User: What chemical problem does this site on bacterial dihydrofolate reductase pose?

Reply: It mixes positively charged side chains, neutral polar groups and hydrophobic patches, so a binder must cover greasy surface while finding partners for the polar groups it buries. All structures and outcomes here are computed, and none has been tested experimentally.

User: Here are the sequences.

Target: MEIILIAAIAKNRIIGRNNKMPWHIPEELQLFKKTTMGFPMIMGRKTFESLANPLPGRRHIVLSRNHDYAPGGAEYASSLTAALEMCKDAEKVFIIGGSQIFRQALTVATGMILTFIHREVEGDVTFPDFSNLEFVETGRKEYPECAEPFTVVTYRRIQPEP

Starting minibinder: GLSPKEMLEELYKAFLKFFEEQRKKGKKVTKKSYKKMEELLKIGAKIIEEPKKLLEFHEDDDDAEMNLHFLDALIEIQRRR

Here is the predicted structure of the unmutated complex.
């Protein structure tokens, strides 16, 4: 099973402000929807509650300490380990945030798909610094024609040869 | 690479630096803050022995900022292994 972190990241590594994305880039959102279509998404409670509506065609698995949490249009998990077990038969699972969940998932992630927004933004939530970890870039695509340009970079975890 | 003891010392130093930064921002660093640090250092010692073990923190935890700092410090230590 591929465990993939997916995020949009400002130049200063900001991914959120006050539980919201600090930008609106429709082309990036469409790319996110296309990329995740048909695969489970694991997220923290605050990330789920920041969605206007659940996205059709894919499972939403929401992490919370509260065993009585009943997310409308989504599934509950008490831990990241439990959420991953719920996805054990899936080809891919996406981890979509927030900041703490990304940090925890770095240990088990097999790859990342990161969208870089080419400006600094004000915010209080960051993506973890993965520099010099076991990830290598395997793909890159520029979107210079959008109203707000961005770059999508794909990473894979290096696996030691047997 | 760092020994397990050296890794734990680096975690401790990272918390002291974090507390100093909090004080510069006018935030209180209390006896409760140091007790939380002790708990996280015990967890850190265990992770140093089992580095692929998955940690389970929640966004709703009272000490979310310290948990985030701890996770960042672990990521940094992993880079230096």
């Amino acid at each position: 099973m591929e465990i993939i972190l997916i995020a949009a990241i400002a130049k200063n590594r900001i991914i959120g402000r006050n539980n919201k994305m600090p930008w609106h880039i429709p082309e990036e959102l469409q790319l996110f929807k296309k990329t995740t279509m048909g695969f489970p998404m694991i997220m923290g409670r605050k990330t789920f509650e920041s969605l206007a509506n659940p996205l059709p065609g894919r499972r939403h698995i929401v992490l919370s300490r509260n065993h009585d949490y009943a997310p409308g249009g989504a599934e509950y998990a008490s831990s990241l380990t439990a959420a991953l077990e719920m996805c054990k038969d899936a080809e891919k699972v996406f981890i979509i945030g927030g900041s703490q969940i990304f940090r925890q998932a770095l240990t088990v992630a097999t790859g990342m798909i990161l969208t870089f927004i080419h400006r600094e933004v004000e915010g209080d939530v960051t993506f973890p610094d993965f520099s010099n970890l076991e990830f290598v870039e395997t793909g890159r695509k520029e979107y210079p024609e959008c109203a707000e340009p961005f770059t999508v970079v794909t990473y894979r975890r290096i696996q030691p040869e047997p | 690479g760092l020994s397990p003891k050296e890794m734990l010392e680096e975690l401790y130093k990272a918390f002291l630096k974090f507390f100093e930064e909090q004080r510069k921002k006018g935030k209180k660093v209390t006896k409760k803050s140091y007790k939380k640090m002790e708990e996280l250092l015990k967890i850190g010692a265990k992770i140093i022995e089992e580095p692929k073990k998955l940690l389970e923190f929640h966004e709703d935890d009272d000490d979310a900022e310290m948990n985030l700092h701890f996770l960042d410090a672990l990521i940094e230590i992993q880079r230096r292994r």

Each step edits the reference, the best design so far. What does R79E do, in the binder's helix 4?

Reply: Predicted affinity decreases. The arginine rests against target N132, whereas the glutamate variant has no reliable pose. Repulsion from nearby target E134 is one possible reason.

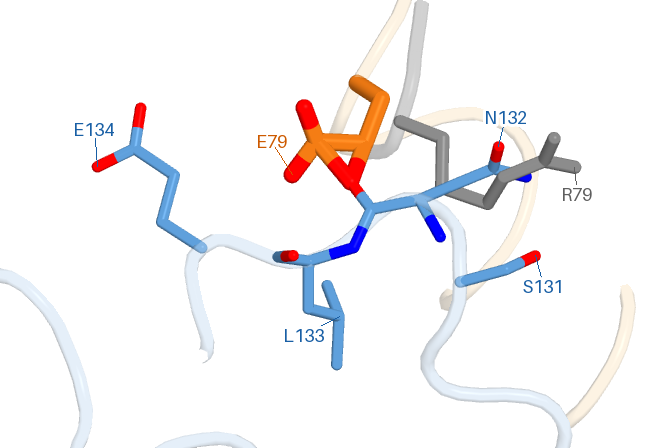
R79E near target N132 and E134, with the old side chain gray, the new one orange and target residues blue. The close-ups each come from a single predicted structure, whose polar contacts are dashed; the text follows the consensus of the predictions, so the two can differ.

User: What about K52E in helix 3 with M66Q in helix 4?

Reply: Predicted binding is greatly reduced. Neither original residue steadily touches the target, yet the variant cannot be placed with confidence. The contacts do not explain this.

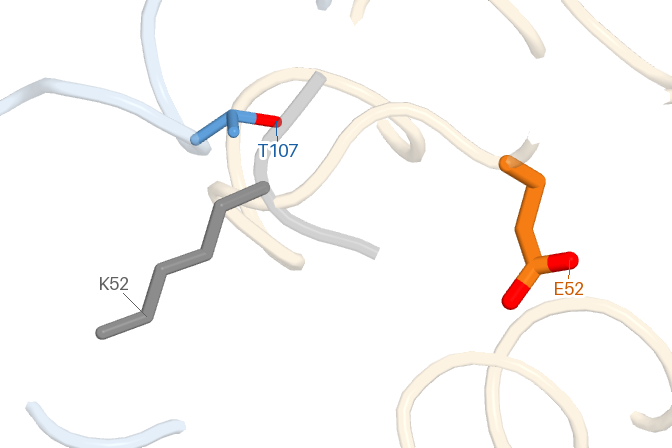
K52E near target T107, with the variant laid onto the earlier pose.

User: And H58K, in the loop between those helices?

Reply: Predicted affinity increases, making this the new reference. The histidine touches target S64 and R65 and hydrogen-bonds to R65, S78 and Q100. Lysine keeps only the contact with R65, but binder E56 gains a hydrogen bond to target S79, and binder N67 one to target Q100. A flexible side chain may let its neighbours settle better.

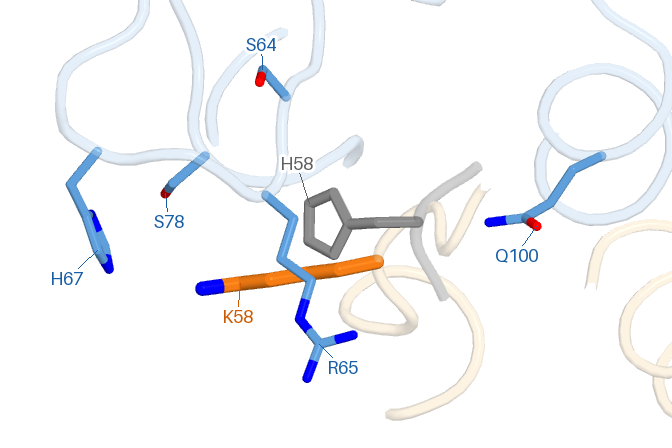
H58K among target S64, R65, S78 and Q100.

User: How do E56K in helix 3 and N67G in helix 4 fare?

Reply: This variant is far less likely to bind, by the model, and has no dependable pose. The edits remove the side chains that hydrogen-bond to target S79, T81 and Q100, and glycine may also loosen the helix. Either edit could be responsible.

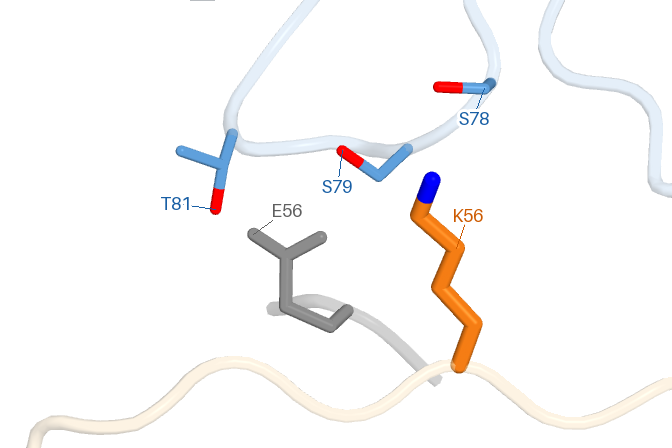
E56K near target S79 and T81, with the variant laid onto the earlier pose.

User: What happens with D61E in the loop?

Reply: Predicted binding is essentially unchanged, so the reference stays. The salt bridge moves from target K46 to R45, with glutamate still touching K46. Binder L55 gains a backbone hydrogen bond to target T81, while binder N67 loses its bond to Q100. This basic patch seems to accept either acid.

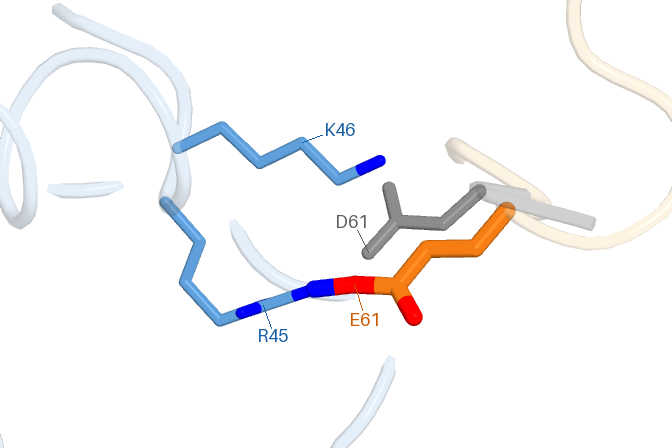
D61E beside target R45 and K46.

User: Suppose the loop takes F57S, together with R79N.

Reply: The predicted effect is strongly negative. Binder F57 lies against target Q100 and Q104, its backbone hydrogen-bonding to Q104, and binder R79 touches N132. With both replaced, the pose becomes uncertain. Losing the ring's broad surface is a plausible cause, though it is not isolated here.

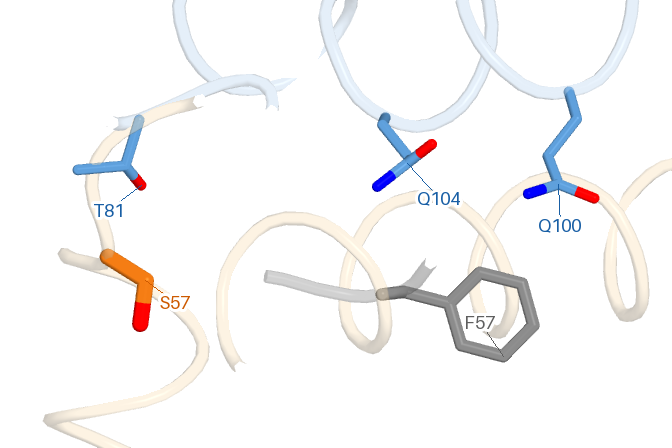
F57S near target Q100 and Q104, with the variant laid onto the earlier pose.

User: What about E56D with R79Y?

Reply: Predicted affinity is higher, and both edits enter the reference. The shorter aspartate keeps the hydrogen bond to target T81, though not the one to S79. Tyrosine leaves target N132 to lie against T107 and L133, whose hydrocarbon surfaces should suit a ring. The credit cannot be divided between the two.

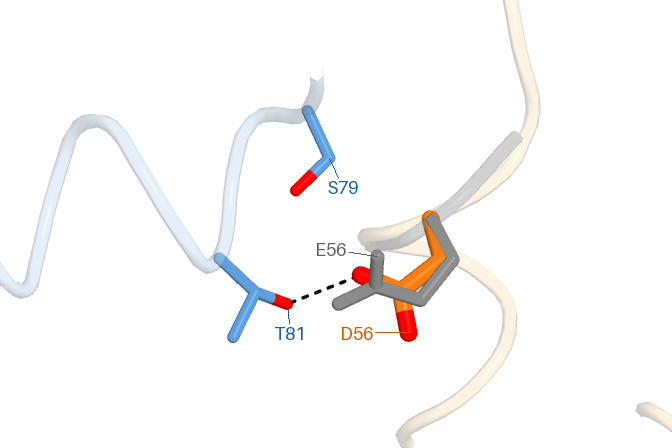
E56D beside target S79 and T81.

User: And N67A alone?

Reply: Predicted affinity decreases sharply, and no convincing pose remains. Alanine cannot make the asparagine's hydrogen bond to target Q100. However, D61E loses that bond at no evident cost, so the bond alone is unlikely to explain the drop.

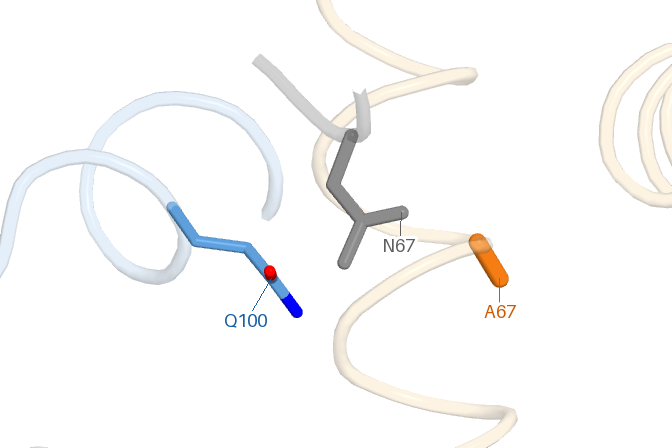
N67A near target Q100, with the variant laid onto the earlier pose.

User: How does N67T do, with P4D in helix 1?

Reply: Predicted binding is about the same, and neither edit is kept. Binder position 4 has no steady target contact either way. Threonine touches target Q100 without the hydrogen bond, while binder F57 stops resting on Q100. Position 67 may simply need more bulk or polarity than alanine or glycine offers.

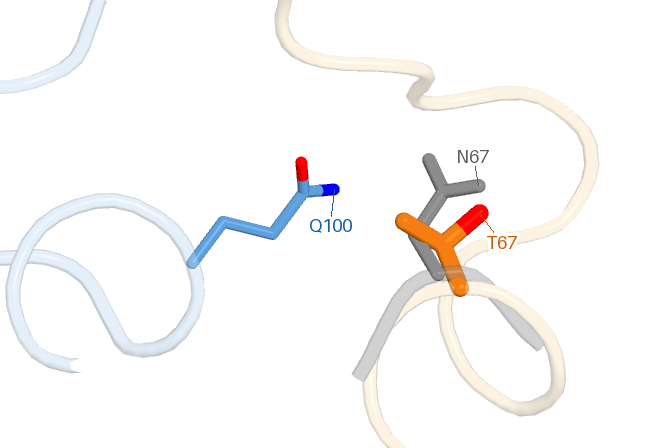
N67T beside target Q100.

User: What do A64E and Q78M, both in helix 4, do?

Reply: Predicted binding is greatly improved, and this becomes the reference. Glutamate hydrogen-bonds to target S99, where alanine makes no lasting contact. Binder position 78 has no steady partner before or after. The backbone of binder L55 also gains a hydrogen bond to target Q104, while binder D60 loses its salt bridge to R65. A64E offers the more visible explanation, but methionine could contribute indirectly.

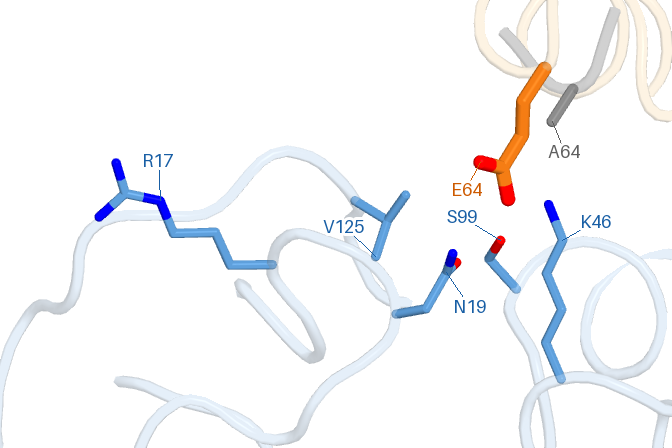
A64E near target K46, S99 and V125.

User: What about D72E, in the same helix?

Reply: Predicted affinity is much lower. Both acids form a salt bridge with target R103, but only aspartate also sits snugly against it. Binder L55 loses its bond to Q104, and new contacts from binder E64 to target K46 and binder L71 to Q104 do not compensate. The extra methylene probably disturbs the spacing.

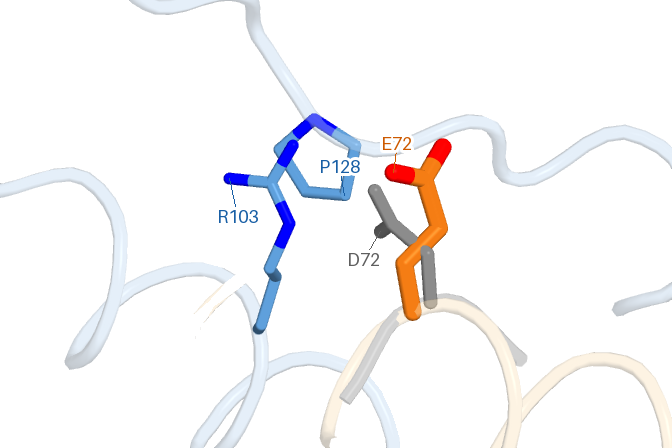
D72E near target R103 and P128.

User: And E59Q in the loop with L68Y in helix 4?

Reply: The predicted effect is negative. Position 59 trades a backbone hydrogen bond to target R65 for contact with I101 and a hydrogen bond to Q104. Tyrosine keeps the leucine's contacts with target S99, Q100 and R103 and adds V125. Binder K58 and E64 also gain polar partners, so the contacts give no clear reason, though removing an acid near basic residues may matter.

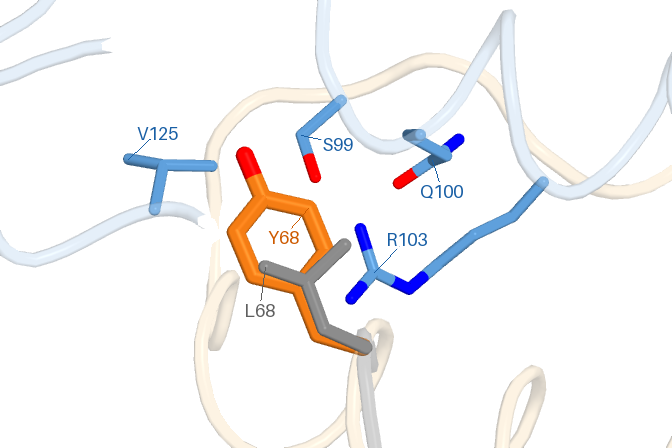
L68Y among target S99, Q100, R103 and V125.

User: What does I75S do, further along helix 4?

Reply: Predicted affinity decreases. Isoleucine fits against target R103 and T107, while serine has no steady contact. Binder L55 again loses its bond to Q104, although binder K58 gains a backbone bond to Q100 and D60 regains its salt bridge to R65. The loss of hydrophobic cover probably outweighs those gains.

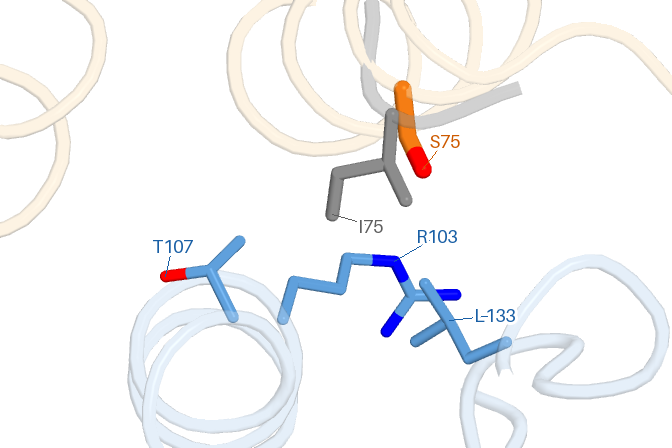
I75S near target R103, T107 and L133.

User: How about K58L with L68M?

Reply: The pair is less likely to bind, by the model. Leucine at binder position 58 touches target L63 and S64 as well as R65, while methionine exchanges target Q100 for V125. The loop's salt bridges rearrange, with binder E59 gaining R65 and D60 replacing D61 at R45. Neither edit can be singled out, but reaching V125 again comes with no net benefit.

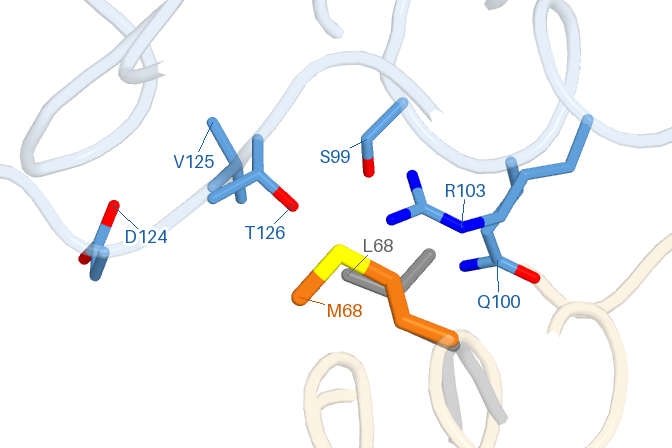
L68M among target S99, Q100, R103 and V125.

User: And L71Y with Y79T, both in helix 4?

Reply: Predicted binding is reduced. Tyrosine at 71 keeps the leucine's contacts with target Q100 and R103, adds Q104 and hydrogen-bonds to Q100. Threonine at 79 keeps target L133 but loses T107. Binder L55 and D56 lose hydrogen bonds to target Q104 and S79, respectively. Crowding at 71 or reduced cover at 79 could be responsible.

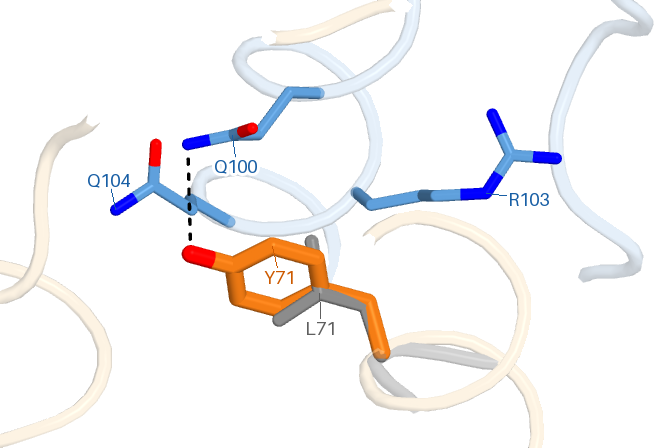
L71Y beside target Q100, R103 and Q104.

User: Which design is best overall?

Reply: The one carrying E56D, H58K, A64E, Q78M and R79Y. Its predicted affinity is far higher than the starting design's, and its interface is modelled with confidence.

Final sequence: GLSPKEMLEELYKAFLKFFEEQRKKGKKVTKKSYKKMEELLKIGAKIIEEPKKLLDFKEDDDDEEMNLHFLDALIEIMYRR

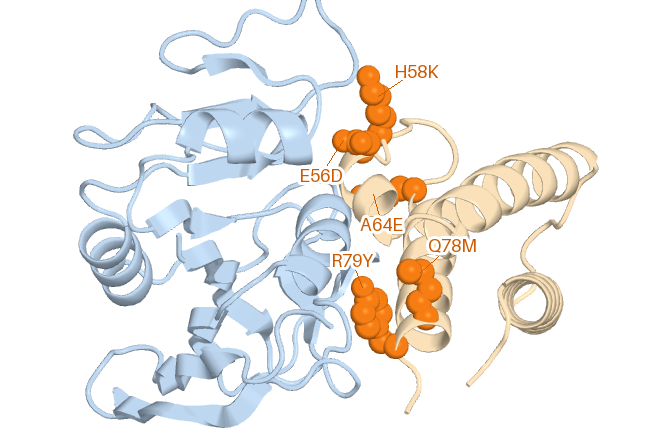
The final complex, with the target pale blue, the binder pale orange and side chains changed from the start as orange spheres.

User: So what does this target want from a binder?

Reply: The predictions favor a hydrophobic stripe on binder helix 4, with L68, L71, I75 and Y79 covering the target from S99 through R103 to T107 and L133. Beside it belong a short acid at 72 for target R103 and, probably, glutamate at 64 for S99.

In helix 3 and the loop, the best design uses L54, L55 and F57 to bury surface and hydrogen-bond to target Q104 through their backbones. An acid at binder 56 meets target S79 and T81, lysine at 58 lies against R65, and an acid at 61 faces the basic patch around R45.

The predictions argue against lengthening the acid at binder 72, serine at 75, alanine at 67 and glutamate at 79. Replacing F57, L68 or L71 also looks risky, though the evidence comes only from paired edits. Above all, they favor a close fit, since extra contacts often accompany lower predicted affinity.